Student: The target is a bacterial HxlR-like helix-turn-helix protein: MVILYHLKDWSKRYGELRKEMPGITEMTLSLQLKQLEECGLIARQVYGEKPPVKVVYSLNNFGKSFTPVLDAILNWGNEIAVQKGKYVKSIT

The starting binder is a nanobody, numbered sequentially along its chain: EVQLVESGGGVVQPGGSLRLSCVASRIDVSYYDMAWYRQTPGNQRDWLATIGNTGKLKYADSVKGRFTVSRDNAKNTVYLQMNSLRPEDTALYYCRDLNLDYWGQGTLVTVSS

The predicted pose of the binder on its target:
Amino acid sequence: MVILYHLKDWSKRYGELRKEMPGITEMTLSLQLKQLEECGLIARQVYGEKPPVKVVYSLNNFGKSFTPVLDAILNWGNEIAVQKGKYVKSIT
Amino acid sequence: EVQLVESGGGVVQPGGSLRLSCVASRIDVSYYDMAWYRQTPGNQRDWLATIGNTGKLKYADSVKGRFTVSRDNAKNTVYLQMNSLRPEDTALYYCRDLNLDYWGQGTLVTVSS
């Protein structure tokens, strides 16, 4: 989910994703990127015949179609946080 | 090696319009964020517009409302539609792949009466 949010608007190189998610380990990021690629949500584009190659991650067409679902989940989470804050103020 | 080839530049009167094309080879533009820049002699390249792989658009304030960036994935081509051209729009116009950091060779636009 978090990786898809970071690819929502723009394609990213691996290092750019790491900088945007400073708490994630390289192992976790690599595993999650692999899982998203295998699920068909992102594309991994490799350019260059010899190291160092350039690797770009992007939403593919299926991943782009998931964006409204992601937005709805984030909006629902924000509504719960507001309601909990309002409820806590009312009883405390 | 990525090749980005711009075309559509030329001489046009103030108030006129041009459409620039950027044809990419050896990459599929639908996976990349593509941008247009321009440069006058002795100056840095100025960013004008970006079209994301997702279709998200951004424009510099100086061209907002006059320029439109678009993409035709079937032709592997990015366009810059330039309307209401002014003499200060005279420049060499470049296409750029923002993710791979490749530039085209540029196409010249001259706006003069």

Tutor: All structures and binding effects here are inferred by computation, not measured.

Student: What does Y31L, in the binder's CDR1, do?

Tutor: The modelled interface deteriorates. Y31 rests against target A43 and Q45, and its backbone hydrogen-bonds to target S11. Leucine keeps all of this and adds contacts with target S58, so the local picture doesn't explain the result. Elsewhere some hydrogen bonds appear, while binder V2 loses one to target Y47. The starting design stays.

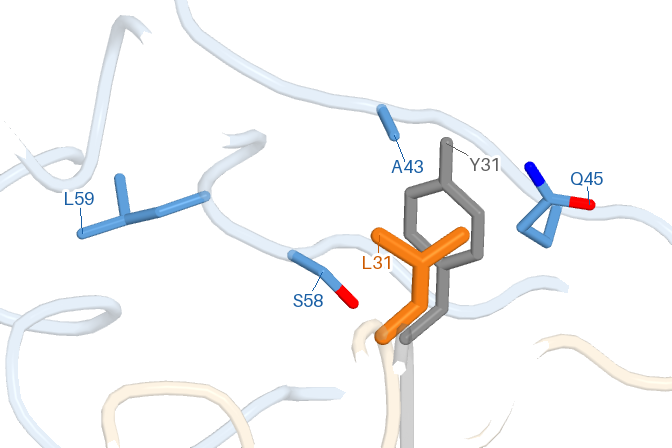
Y31L beside target A43, Q45 and S58, with the old side chain gray, the new one orange and target residues blue. In every panel, a dashed line is a polar contact in that particular model; the text goes by what most predictions agree on, which may be fewer bonds.

Student: What about S30N/T54S, in CDR1 and CDR2?

Tutor: The modelled interface improves, making this the best design so far. Binder S30 only grazes target K64, whereas the longer asparagine hydrogen-bonds to N61 and K64 on a target helix. Binder S54, like the threonine it replaces, touches target D9 and bonds to its backbone. The new bonds suggest N30 as the cause, but the edits come together, and both carry forward.

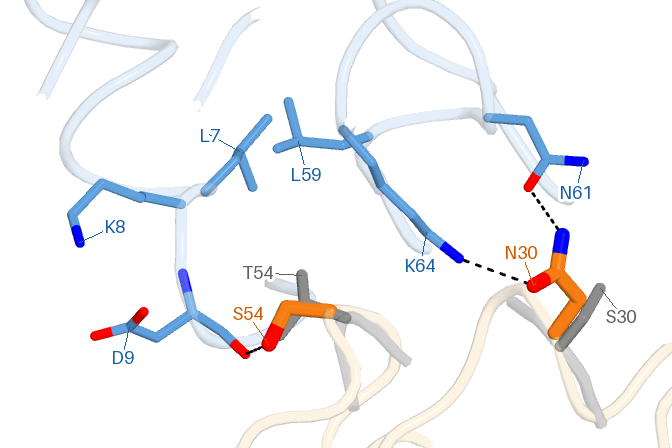
S30N/T54S with target D9, N61 and K64.

Student: How does Y31R/Y102M fare on top of that?

Tutor: Here the modelled interface deteriorates sharply, and neither edit stays. Arginine still lies against target A43 and Q45, but lacks the contacts Y31 now makes with target S58 and N60. In CDR3, methionine hardly reaches target Y47, where the ring of Y102 sits. Binder N30 also loses bonds to the helix. Removing either aromatic ring could be responsible.

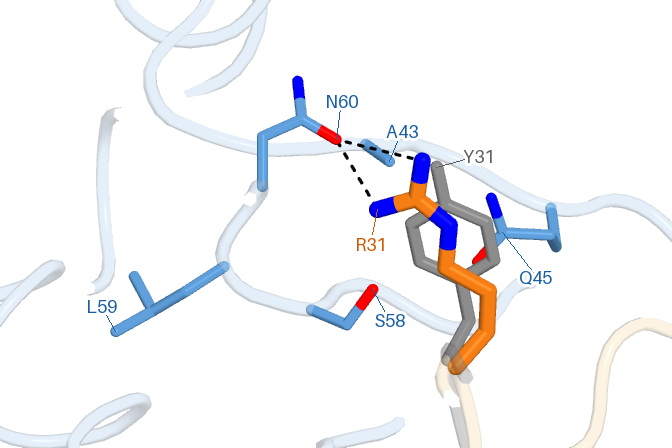
Y31R among target A43, Q45, S58 and N60.

Student: And R26F/D33G, both in CDR1?

Tutor: The modelled interface deteriorates severely, with no reliable binding arrangement predicted. Binder R26 has no consistent target contact, while D33 lies against the target loop at W10 and S11 and hydrogen-bonds to the S11 backbone. Glycine removes that side chain and adds flexibility, a plausible cause, though R26F may contribute.

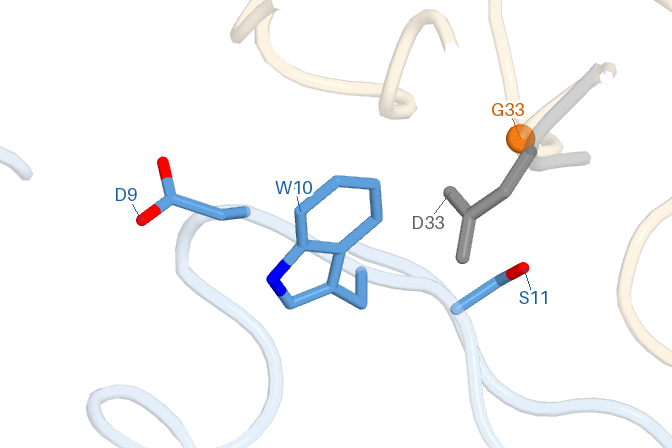
D33G next to target D9, W10 and S11.

Student: What happens with N30Y?

Tutor: The modelled interface is essentially unchanged. Tyrosine, like asparagine, hydrogen-bonds to target N61 and K64, and it also leans on K64. This spot seems to accept polar side chains of quite different sizes. The best design so far keeps N30.

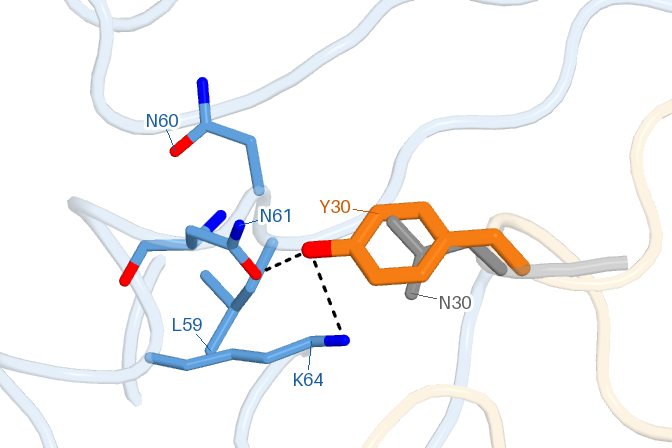
N30Y beside target N60, N61 and K64.

Student: And N53S, in CDR2?

Tutor: Again the modelled interface holds steady. Serine preserves the hydrogen bonds to target S11 and K64 but loses asparagine's bond to the backbone of target L59, and binder Y31 loses contact with target S58. Those contacts appear dispensable here, but with nothing gained, N53 stays.

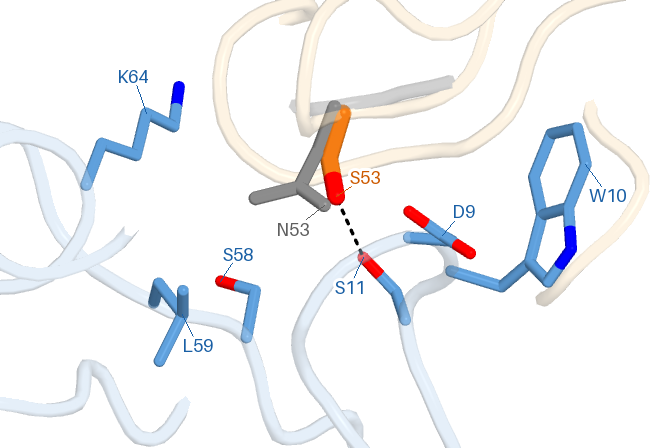
N53S with target S11, L59 and K64.

Student: What does N30S/L100E do?

Tutor: It makes the modelled interface deteriorate greatly, and the binder can no longer be placed with confidence. In CDR3, L100 lies against target Y47 and K54. Glutamate puts a charge into what looks like a hydrophobic contact, while N30S removes the asparagine that bonds to the target helix. The starting design docks with S30, so suspicion falls on L100E, although this pair doesn't isolate it.

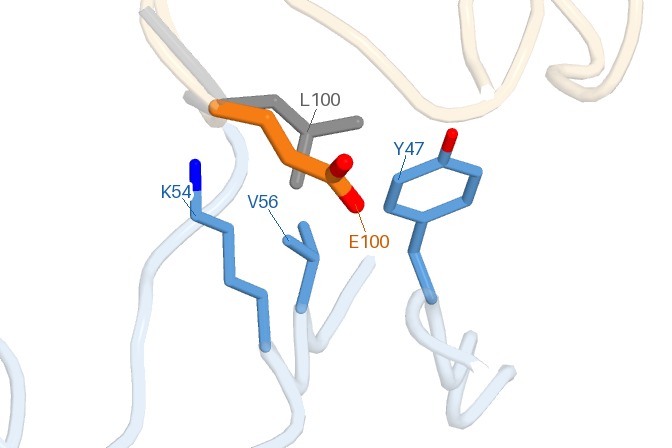
L100E laid onto the earlier design's pose, near target Y47, K54 and V56.

Student: And L100K by itself?

Tutor: The modelled interface deteriorates drastically here too, leaving no dependable pose, and this time one edit is responsible. Lysine could repel target K54, but since the design with glutamate also fares badly, the simpler inference is that this position needs a nonpolar side chain against the target's Y47 ring.

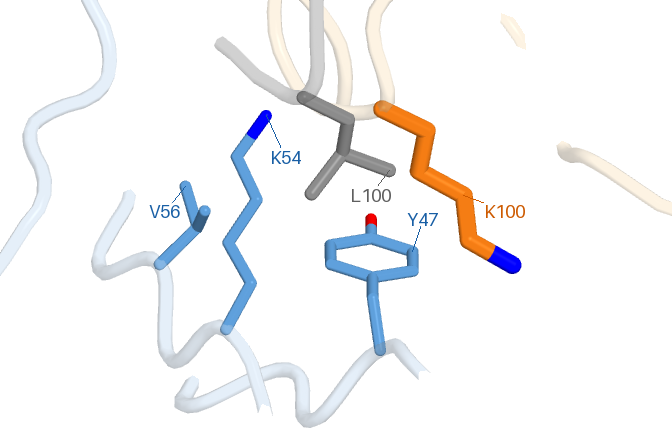
L100K with target Y47, K54 and V56.

Student: How about L100I?

Tutor: With this edit the modelled interface improves, and I100 joins N30 and S54 in the best design so far. Isoleucine retains the contact with target Y47 and the backbone hydrogen bond to target K54. Packing against K54 drops out in this model, as do contacts from binder V2 and Y102 to Y47, so the contacts don't explain the gain. The branched, nonpolar shape may simply fit better.

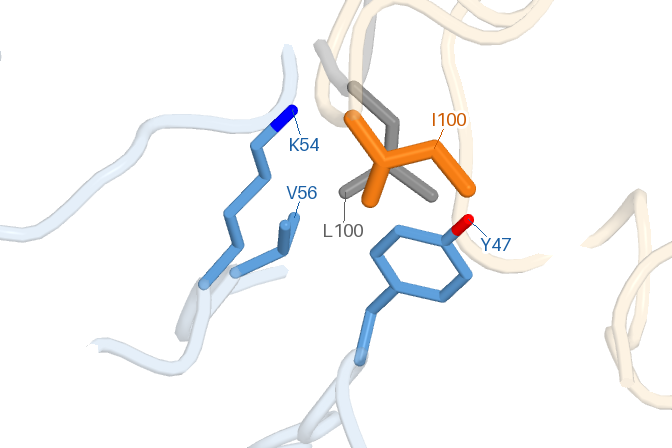
L100I beside target Y47, K54 and V56.

Student: What comes of Y31L/Y32N?

Tutor: The modelled interface improves, and both edits carry forward. Binder Y32 rests on target Q45 and V56; asparagine instead hydrogen-bonds to Q45 and Y47, polar partners on a target strand that suit its amide. L31 keeps the tyrosine's contacts except for target N60. Since Y31L alone is unfavorable in the starting design, N32 may supply the gain or complement the leucine, but the background has also changed and Y32N is never seen alone.

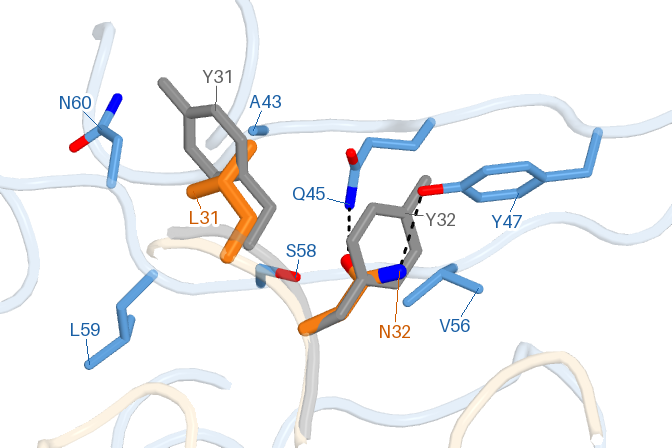
Y31L/Y32N among target A43, Q45, Y47, V56 and S58.

Student: What does G52A do in CDR2?

Tutor: It leaves the modelled interface about where it is. Glycine scarcely meets target D9 and W10. Alanine's methyl group reaches W10, but binder K56 stops packing against both residues, so the changes may cancel. G52 remains.

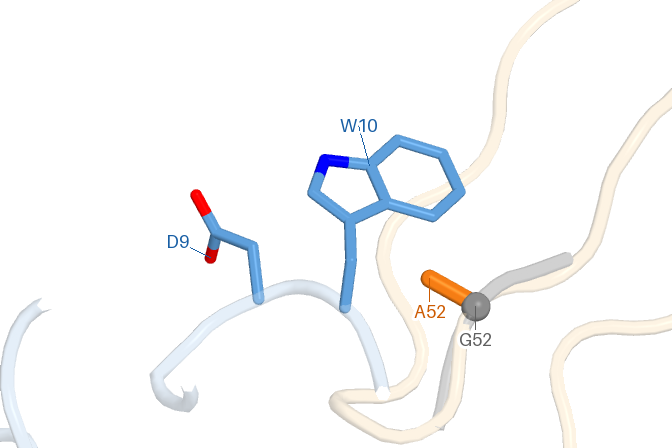
G52A next to target D9 and W10.

Student: And D28I/D33L?

Tutor: The modelled interface deteriorates badly, and no trustworthy placement emerges. Binder D28 only brushes target Q45 and Y47, while D33 touches target W10 and bonds to the S11 backbone. Leucine is similar in size to aspartate, but its side chain cannot make that bond. That is a likely explanation, though two acidic residues turn hydrophobic at once.

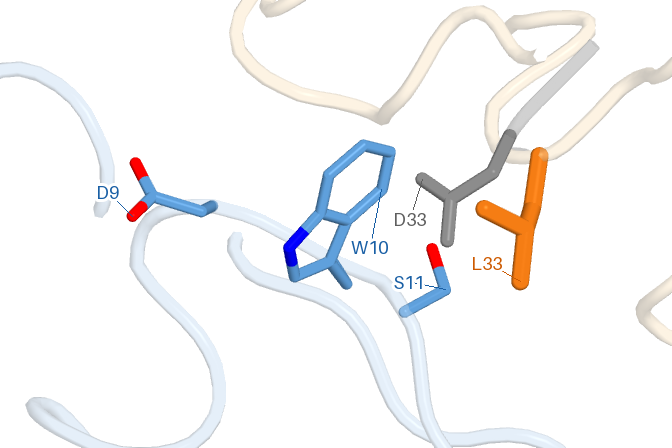
D33L with target D9, W10 and S11.

Student: What about R26S?

Tutor: The modelled interface shows no real change. Arginine and serine both sit at the fringe, just skimming target Y47, so this side chain probably matters little. The best design so far retains R26.

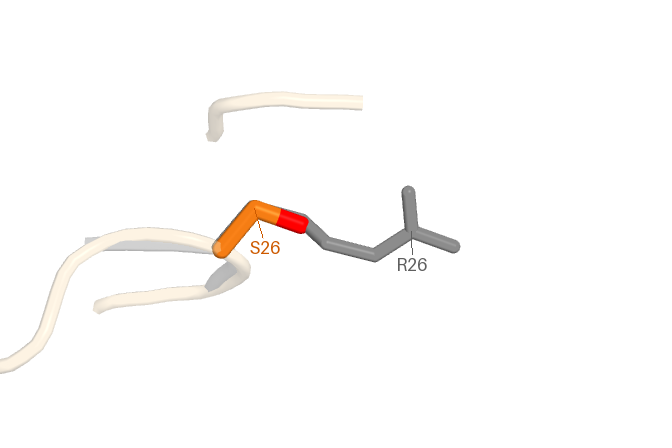
R26S, with no target residue close enough to be drawn.

Student: How does R26K/N99T turn out?

Tutor: The modelled interface deteriorates markedly. K26 stays peripheral. In CDR3, N99 hydrogen-bonds to the backbone of target S11; threonine bonds to the S11 side chain instead, while still touching target V56. Binder L31 also loses its bond to S11. Given the tolerance for R26S, disturbed bonding around S11 is the likelier cause, though N99T isn't isolated.

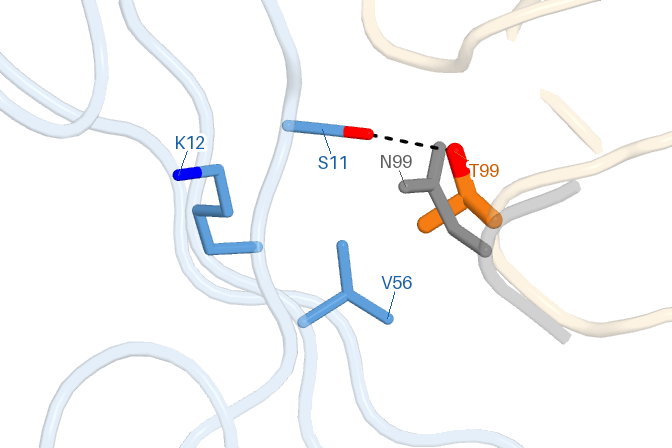
N99T near target S11, K12 and V56.

Student: And D33R/N99D?

Tutor: This pair makes the modelled interface deteriorate steeply. R33 keeps contact with target W10 and the S11 backbone, and adds a salt bridge to target E16. D99, however, trades the bond to the S11 backbone for one to its side chain and brings a negative charge near E16. Those changes may outweigh the salt bridge, or arginine's bulk may carry its own cost.

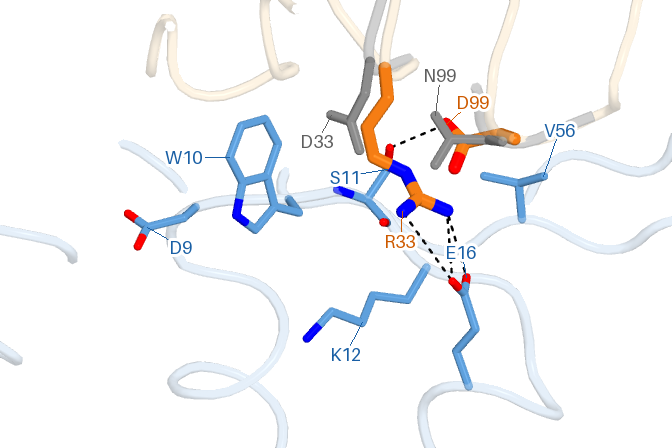
D33R/N99D among target W10, S11, E16 and V56.

Student: What is the result of N30D/D33Q?

Tutor: The modelled interface deteriorates substantially. D30 forms a salt bridge with target K64 but loses asparagine's bond to target N61. Q33 keeps aspartate's contacts with target W10 and S11, yet CDR2's bonds around target D9 rearrange, and binder L31 loses its packing with target A43 and its bond to S58. The longer glutamine may shift the binder's loops, though either edit could be at fault.

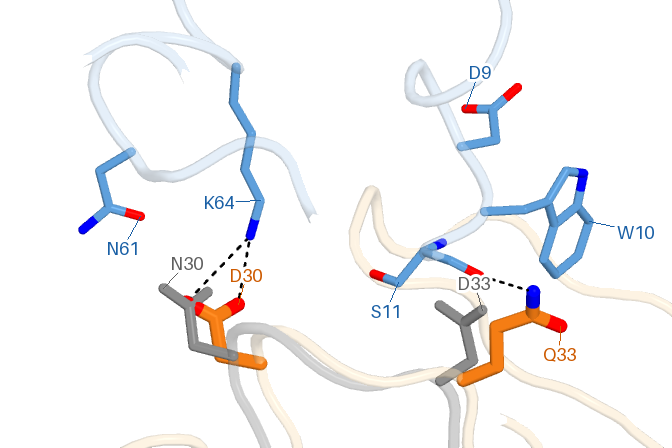
N30D/D33Q with target W10, S11, N61 and K64.

Student: And L31T/K58R?

Tutor: The modelled interface deteriorates by a wide margin. In CDR2, arginine lies against target W10 just as lysine does. T31 gives up leucine's packing with target A43, Q45 and S58 and hydrogen-bonds to Q45, while binder N32 loses its own bond to Q45. A small polar residue may cover this surface poorly and compete with its neighbor, but K58R cannot be ruled out.

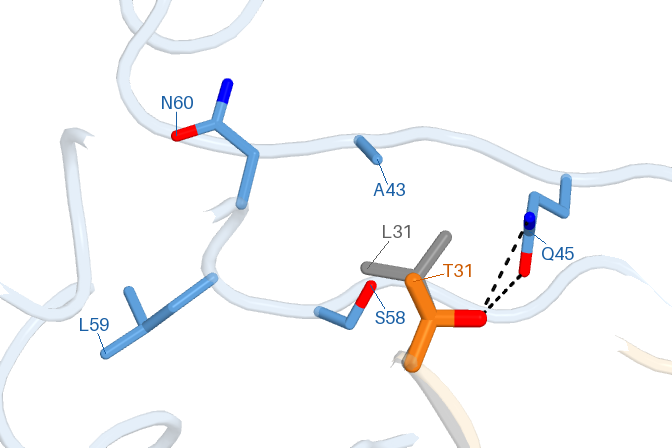
L31T beside target A43, Q45 and S58.

Student: Which design comes out best overall?

Tutor: The one carrying S30N/Y31L/Y32N/T54S/L100I. Its modelled interface improves greatly over the start and is predicted with confidence. Its sequence is: EVQLVESGGGVVQPGGSLRLSCVASRIDVNLNDMAWYRQTPGNQRDWLATIGNSGKLKYADSVKGRFTVSRDNAKNTVYLQMNSLRPEDTALYYCRDLNIDYWGQGTLVTVSS

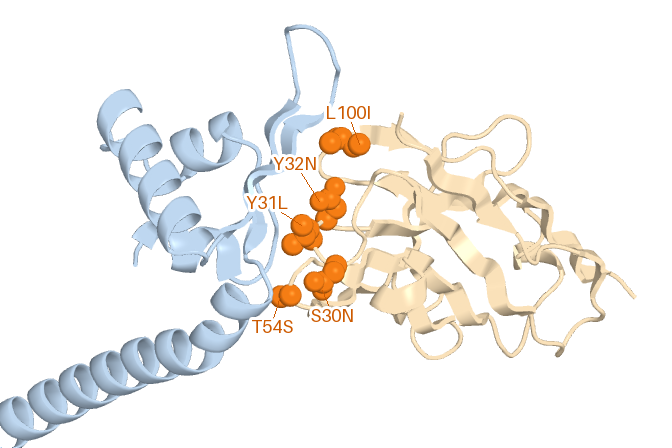
The whole final complex, with the target pale blue, the binder pale orange and side chains that differ from the start as orange spheres.

Student: So what does this target want from a binder?

Tutor: At the target's D9 to S11 loop, the predictions favor short polar side chains that hydrogen-bond to its backbone: binder D33 and N99 to S11, and binder S54 to D9. Binder T50, K56 and K58 surround target W10, with K56 also forming a salt bridge to D9.

On the target's strands, they favor packing alongside hydrogen bonds. Binder L31 covers target A43, Q45 and S58, and is favored in combination with N32, whose amide bonds to target Q45 and Y47. Binder position 100 does best with a nonpolar side chain against Y47, isoleucine ahead of leucine. At the helix, binder position 30 suits a neutral hydrogen-bonding residue that reaches both target N61 and K64, either asparagine or tyrosine.

Binder positions 26, 52 and 53 tolerate the small residues tried. The predictions argue against a charge at binder position 100. With less certainty, because those edits come in pairs, they also disfavor replacing D33 or N99, or putting arginine or threonine at position 31. A new salt bridge is not enough to make a design favorable when the surrounding packing or hydrogen bonds are disturbed.